Researcher: The target is a Xaa-Pro dipeptidyl-peptidase-like domain-containing protein from the flowering plants (Mesangiospermae). Its site spans several helices and loops, with both nonpolar and polar residues.

The target sequence is: MPNCTVESCTVETSDGVKLSTRLFKPREEEDIKEGSPVVVLVHPYSVLGGCQGLLRGIAAGLADRGYKALTFDMRGVGRSTGRASLTGFAEIMDVISVCKWVCENLSADRILLVGSSAGAPIAGSAVDQIEQVVGYVSLGYPFGMLASILFGRHHKAVLESSKPKLFVMGTQDGFTSVKQLKNKLSSVAGRVETHLIEGASHFQMEGPAYDAQMVNLILEFIASL

The starting design, a 63-residue minibinder, is: GVEEIAAKIKEIIEKYRKILEDNADNPDDPEIVQTRKSYKDMLYMLSRANIPEVRELAAKYLQ

Predicted structure:
């Protein structure tokens, strides 16, 4: 039995989009780690498949370990209103709105943004737009040619940010090779960490079998902030 | 539109196929190995897309 509770809520963006959001937190208030960041999780991009349900195992795992974690469906996904964009630029507003809601409604002063797959470039574009964001984690950031046609305009924002960054990637990832990751990160400003999971493909890493490992990596990164 | 998106996706799929076909005699070349991984992951992602036209397109190439 998970030792967490899940609360559903709606976050409204400034352009009137209503985002179906879930807050995962420890069952007992005293189990919340003092000074911990709230973890905001951004799902893989919906036009190519994805919803907040893909991140449930990570969110629950973080809550079991003393953190508040949010998942949400971006515009046009699940119970959220609005329409998904092709390149993910409209969805940046969704991430920003959720982060502002977290600051206003949970009295949070520190946020960790975590993006999965195509959600990673979108989250990355929001990192420097929210003062309370203290770090960024990508789970399978897609730097390769296909993904960059759609999401390449997002890469600059995260790579130029001085905020601490963690890139987790499987060595058999088809969207980003180990060589591409090293090249992209070679001139990045600020603190950058990488974690390579030997033998993992992109979609294996997205699957539930890797959720516990993702939680551990996220927690290790938080401890280093 | 959807048709324009599908056409761009098809063009990319065909580019990857041509690279793999042109290099069938060099299957263990690191660049070809990476291209095959990219092609496989791309088709899998497209086969699960929320746009029916994209899923149908991917299905034609998964044979």
């Amino acid at each position: 039995m998970p030792n967490c509770t899940v609360e559903s809520c709606t976050v409204e963006t400034s352009d009137g989009v209503k985002l179906s959001t879930r807050l995962f937190k420890p069952r007992e208030e005293e189990d919340i780690k003092e000074g911990s960041p709230v973890v905001v999780l951004v799902h893989p991009y919906s036009v190519l498949g994805g919803c907040q349900g893909l991140l449930r195992g990570i969110a629950a795992g973080l809550a079991d370990r003393g953190y508040k974690a949010l998942t949400f469906d971006m515009r046009g996904v699940g119970r959220s209103t609005g329409r998904a964009s092709l390149t993910g630029f409209a969805e940046i507003m969704d991430v920003i709105s959720v982060c502002k809601w977290v600051c206003e409604n949970l009295s949070a002063d520190r946020i960790l943004l975590v993006g999965s797959s195509a959600g990673a470039p979108i989250a990355g574009s929001a990192v420097d737009q929210i003062e309370q964001v203290v770090g960024y984690v990508s789970l399978g950031y897609p730097f390769g040619m296909l993904a960059s046609i759609l999401f390449g305009r997002h890469h600059k924002a995260v790579l130029e940010s001085s905020k601490p960054k963690l890139f987790v990637m499987g060595t058999q990832d088809g969207f980003t090779s180990v060589k591409q990751l090293k090249n992209k990160l070679s001139s990045v400003a600020g603190r950058v960490e990488t974690h390579l999971i030997e033998g993992a493909s992109h979609f294996q890493m997205e699957g539930p079998a890797y959720d516990a490992q993702m939680v551990n990596l996220i927690l290790e990164f938080i401890a280093s902030l | 539109g959807v048709e324009e998106i599908a056409a761009k996706i098809k063009e990319i799929i065909e580019k990857y196929r041509k690279i793999l076909e042109d290099n069938a005699d060099n299957p263990d070349d690191p660049e070809i190995v990476q291209t095959r991984k990219s092609y496989k992951d791309m088709l899998y992602m497209l086969s699960r897309a929320n746009i029916p036209e994209v899923r149908e397109l991917a299905a034609k190439y998964l044979q």

How are its variants compared?

Modeller: Each round makes one replacement in the best design so far and is judged against that design. All the structures are computational predictions, and the outcomes are calculated from their interfaces rather than measured.

Researcher: The first replacement in the binder is tyrosine 16 to phenylalanine, in helix 1. What happens?

Modeller: The starting design has no reliable placement on the target, so Tyr16 has no contacts to assign. Removing its hydroxyl is computed to be unfavorable, and tyrosine stays. The variant cannot be placed reliably either, which leaves the cause unexplained.

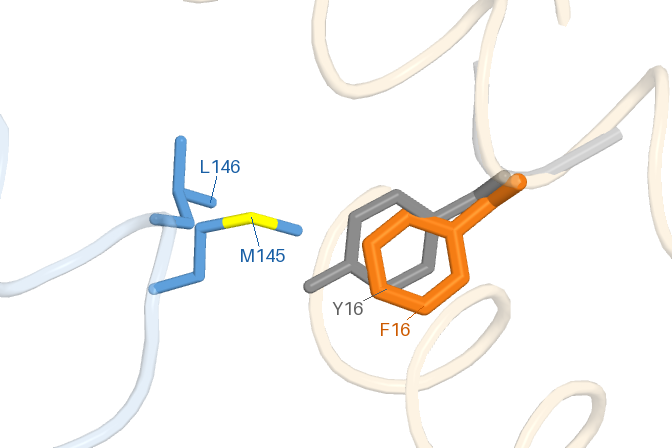
Tyrosine 16 to phenylalanine, with the old side chain in gray, the new one in orange, and target residues Met145 and Leu146 in blue. The close-ups each come from a single predicted structure, whose polar contacts are dashed; the discussion ignores those that don't recur across predictions.

Researcher: What about isoleucine 12 to lysine, in the same helix?

Modeller: The partners of Ile12 are likewise unknown at this stage. The replacement is computed to be about neutral and is not kept. The binder's position remains uncertain, so this says little about whether the interface tolerates a charge here.

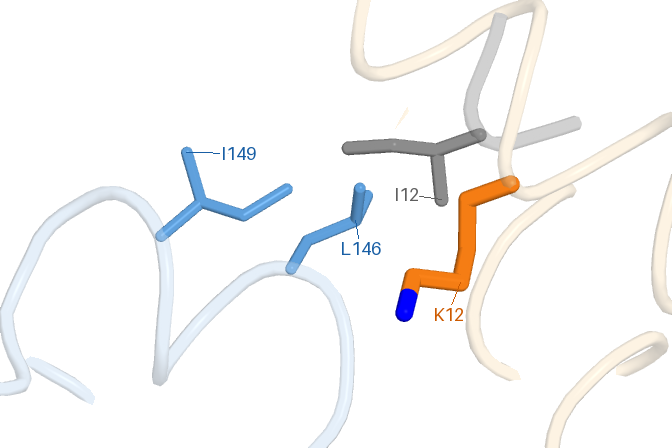
Isoleucine 12 to lysine, shown with target Leu146 and Ile149.

Researcher: And methionine 42 to alanine, in helix 2?

Modeller: Met42 also has no dependable contacts to describe. Alanine is computed to be favorable, and this becomes the best design so far. The binder now takes a well-defined position, with Ala42 just grazing target Leu146. Possibly the long methionine gets in the way, while a small side chain lets the helix settle.

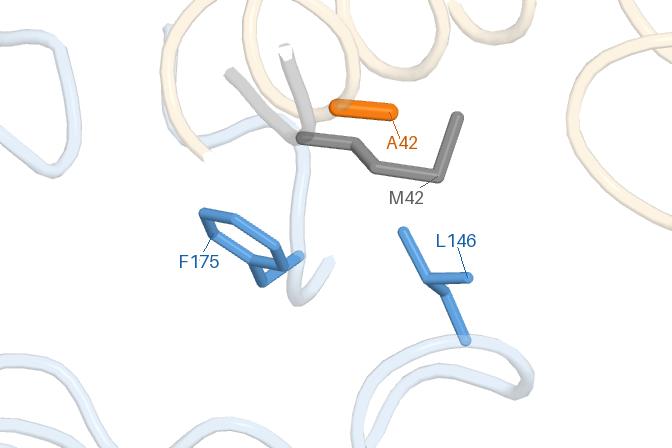
Methionine 42 to alanine, shown with target Leu146 and Phe175.

Researcher: How does glutamine 34 to threonine fare, also in helix 2?

Modeller: Gln34 rests against target Ser177. The round is computed to be unfavorable, so glutamine remains. With threonine, the binder's placement becomes uncertain again. This shorter, beta-branched residue may fail to reach the target loop, and it generally suits a helix less well.

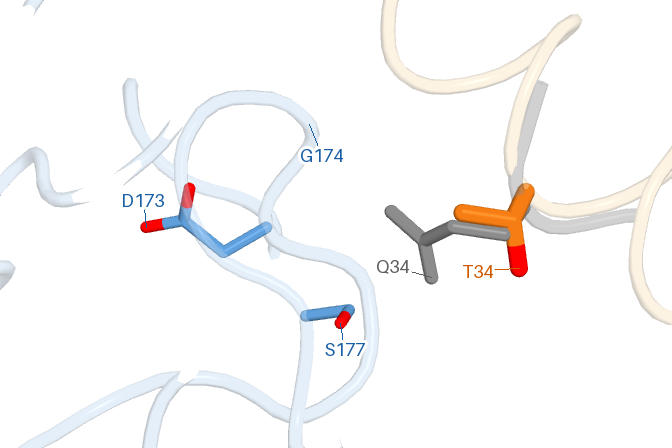
Glutamine 34 to threonine, shown with target Asp173, Gly174 and Ser177.

Researcher: Back in helix 1, what does lysine 8 to methionine do?

Modeller: Lys8 lies against target Ile149. Methionine is computed to be unfavorable and is dropped. The variant has no dependable binding position, so any reason is tentative, but lysine's charged tip may be useful even where its carbon chain does the packing.

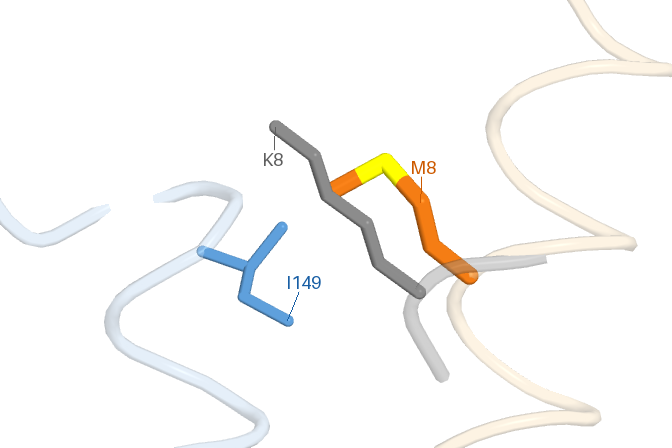
Lysine 8 to methionine, shown with target Ile149.

Researcher: Next comes lysine 37 to isoleucine, in helix 2.

Modeller: Lys37 hydrogen-bonds to the backbone of target Thr171 and leans on target Gln172. This replacement is computed to be favorable and is carried forward with Ala42. Ile37 gives up the hydrogen bond but keeps the Gln172 contact, and binder Ser38 now meets target Gly174. A compact nonpolar side chain may seat the helix against this loop better than a flexible, charged one.

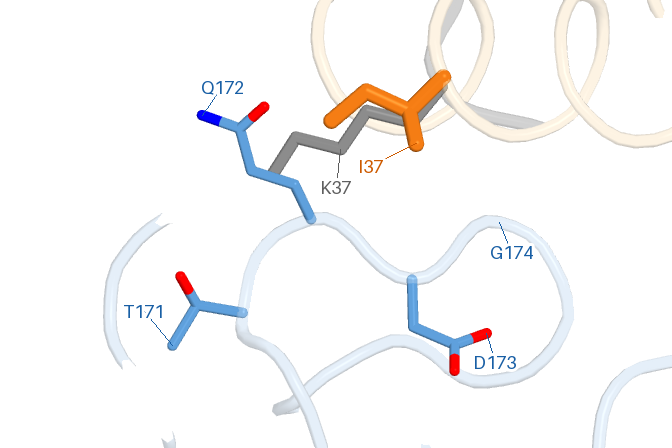
Lysine 37 to isoleucine, shown with target Thr171, Gln172, Asp173 and Gly174.

Researcher: What about lysine 8 to arginine?

Modeller: Lys8 still touches target Ile149. Here the computed result is essentially unchanged, and lysine stays. Arginine makes the same contact. Taken with the methionine result, this suggests a preference for a long side chain with a positive tip, although the two rounds start from different designs.

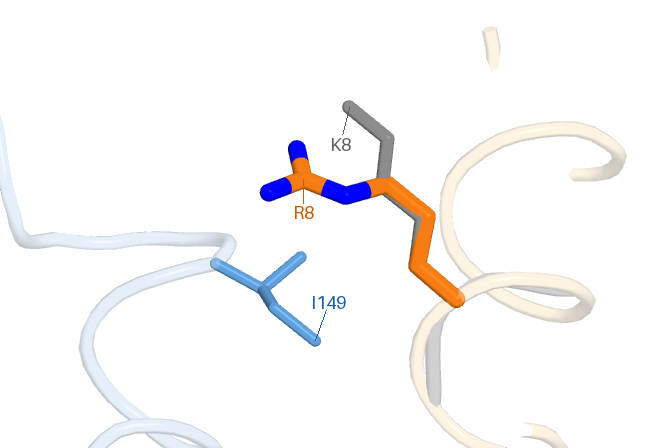
Lysine 8 to arginine, shown with target Ile149.

Researcher: And isoleucine 12 to threonine?

Modeller: In the best design so far, Ile12 sits against target Met145, Leu146 and Ile149, a nonpolar patch. Threonine is computed to be roughly neutral and is not adopted. It keeps the first two contacts, while both it and binder Ile5 lose touch with Ile149. Those particular contacts with Ile149 appear dispensable.

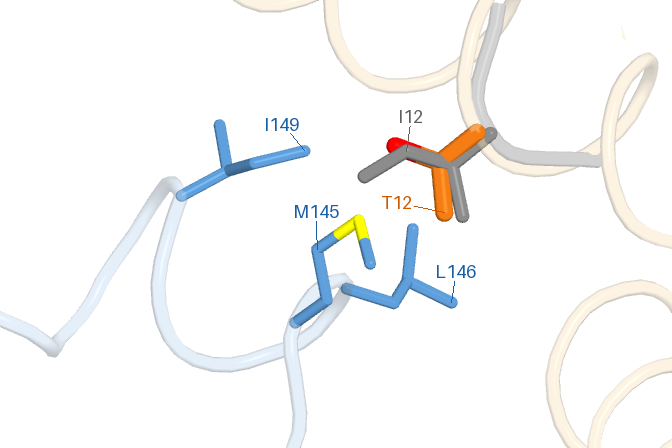
Isoleucine 12 to threonine, shown with target Met145, Leu146 and Ile149.

Researcher: What follows from isoleucine 37 to aspartate?

Modeller: Ile37 presses against target Gln172. Aspartate is computed to be strongly unfavorable, so isoleucine is retained. Asp37 still touches Gln172, which points to the side chain's chemistry as the likely cause. A carboxylate is costly to shield from water, and it may be repelled by target Asp173 in the same loop.

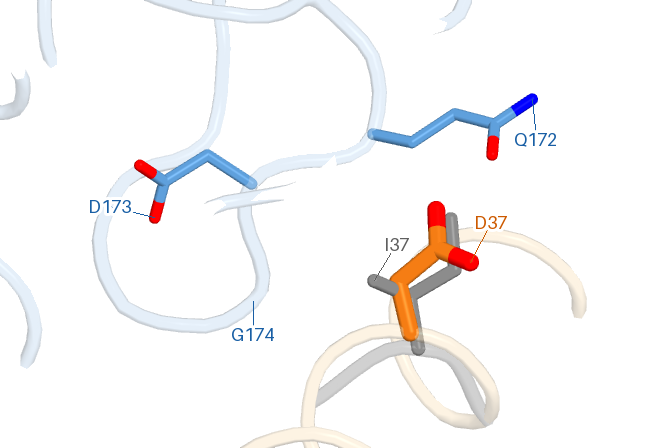
Isoleucine 37 to aspartate, shown with target Gln172, Asp173 and Gly174.

Researcher: One turn along helix 2, how does aspartate 41 to glutamine compare?

Modeller: Asp41 hydrogen-bonds to the backbone of target Gly174 and nestles against that residue, Phe175 and Phe203. It also lies near the like charge of target Asp173. The replacement is computed to be unfavorable, and aspartate stays. Glutamine removes the charge pairing and keeps the bond and the packing, but binder Ile5 loses target Ile149 and binder Ser38 loses Gly174. The longer side chain may nudge the binder out of place, outweighing any relief from repulsion.

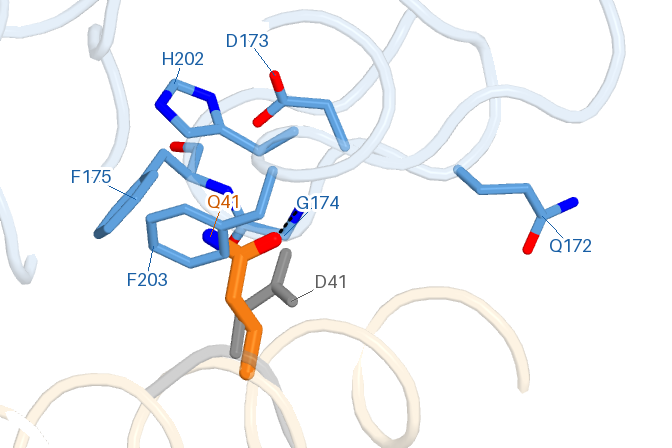
Aspartate 41 to glutamine, shown with target Gln172, Asp173, Gly174, Phe175, His202 and Phe203.

Researcher: What does isoleucine 9 to valine do in helix 1?

Modeller: Ile9 contacts target Leu146. The change is computed to make little difference, so Ile9 remains. Valine still reaches Leu146, suggesting that a slightly smaller nonpolar residue can do the same job.

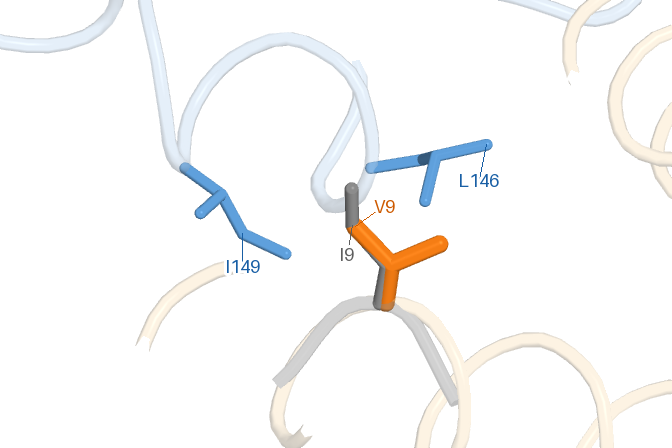
Isoleucine 9 to valine, shown with target Leu146 and Ile149.

Researcher: In helix 3, what about valine 54 to phenylalanine?

Modeller: Val54 makes no consistent contact with the target. Phenylalanine is computed to be strongly favorable, and it joins Ala42 and Ile37 in the best design so far. The ring only brushes target Leu86, while binder Ile5 and Ile12 both lose target Ile149. These contacts do not explain so large a gain. The ring might improve packing within the binder, but that is conjecture.

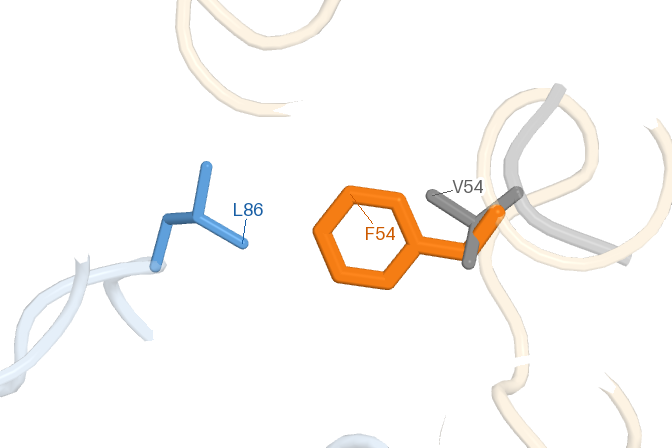
Valine 54 to phenylalanine, shown with target Leu86.

Researcher: And serine 38 to glutamate, in helix 2?

Modeller: Ser38 touches target Gly174 and hydrogen-bonds to its backbone. The computed outcome is about even, and serine is kept. Glutamate preserves the contact without the bond, while binder Ile5 regains target Ile149. The loss and the gain may offset each other, or both may be minor.

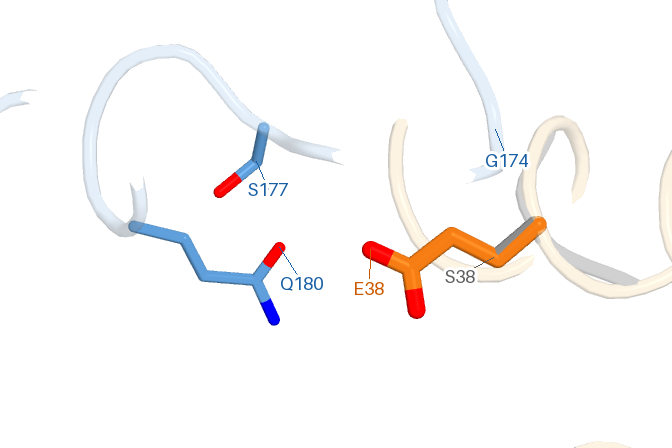
Serine 38 to glutamate, shown with target Gly174, Ser177 and Gln180.

Researcher: How about valine 33 to isoleucine, in that helix too?

Modeller: Val33 has no regular partner on the target. Isoleucine is computed to be about neutral and is not carried forward. It finds no partner either, so the extra carbon probably lies outside the interface.

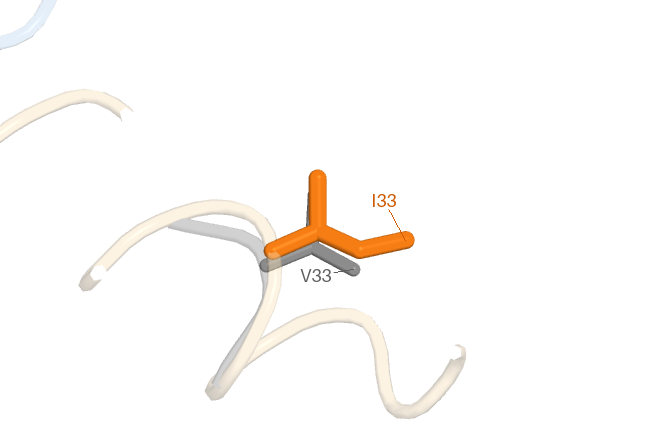
Valine 33 to isoleucine, with no target residue near enough to be drawn.

Researcher: What happens with asparagine 50 to valine, in the loop after helix 2?

Modeller: Asn50 lies against target Val47, and their backbones share a hydrogen bond. Valine is computed to be unfavorable, leaving asparagine in place. Both interactions survive, so the contacts offer no explanation. Asparagine may better accommodate the loop's shape, since it adopts backbone angles that are difficult for valine.

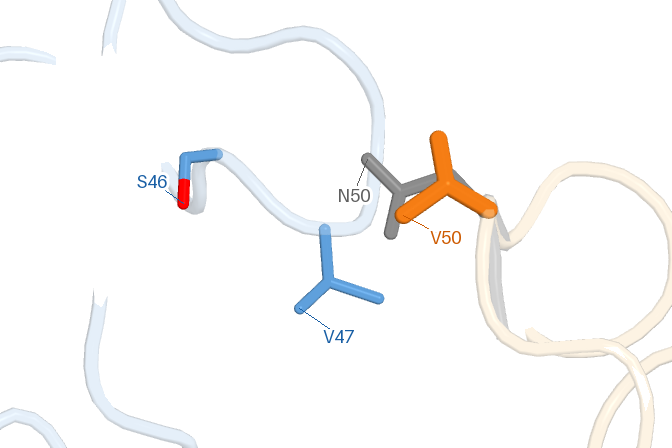
Asparagine 50 to valine, shown with target Ser46 and Val47.

Researcher: Which design ranks best overall?

Modeller: It is the one combining lysine 37 to isoleucine, methionine 42 to alanine and valine 54 to phenylalanine. It is computed to be far more favorable than the start, and its interface is predicted with confidence.

Its sequence is: GVEEIAAKIKEIIEKYRKILEDNADNPDDPEIVQTRISYKDALYMLSRANIPEFRELAAKYLQ

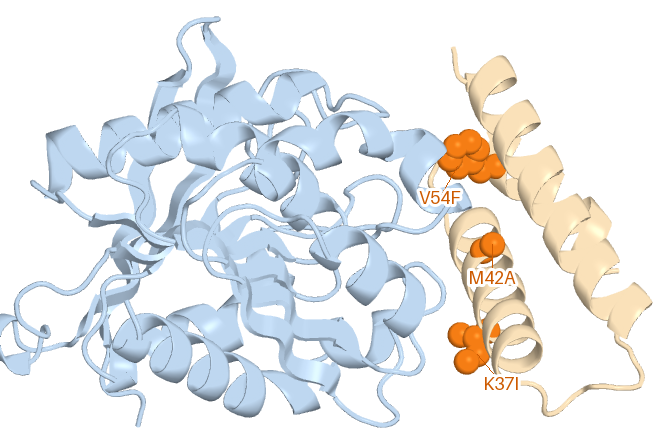
The whole final complex, with the target in pale blue, the binder in pale orange, and the side chains that differ from the start as orange spheres.

Researcher: So what does this target want from a binder?

Modeller: The predictions favor a largely nonpolar face on helix 1, where binder Ile5, Lys8, Ile9 and Ile12 together cover target Leu86, Met145, Leu146, Ile149 and Leu150. Positions 9 and 12 tolerate smaller side chains, while position 8 seems to prefer a long, positively charged one.

Helix 2 follows the target loop around Gly174. Binder Gln34, Ser38 and Asp41 hydrogen-bond to that loop's backbone, Ile37 supplies nonpolar packing against target Gln172, and binder Glu31 forms a salt bridge with target Lys179. Further along, binder Tyr44 meets target Phe203, and binder Met45 meets target Leu48, Leu146 and Phe175. In the binder's loop, Asn50 and Ile51 rest on target Val47. Positions 5, 31, 44, 45 and 51 are never varied, so their roles are inferred from modelled contacts alone.

The predictions also favor a small alanine at 42 and an aromatic phenylalanine at 54, though both scarcely reach the target. They disfavor charge at 37, especially aspartate, along with methionine at 8, phenylalanine at 16, threonine at 34, glutamine at 41 and valine at 50.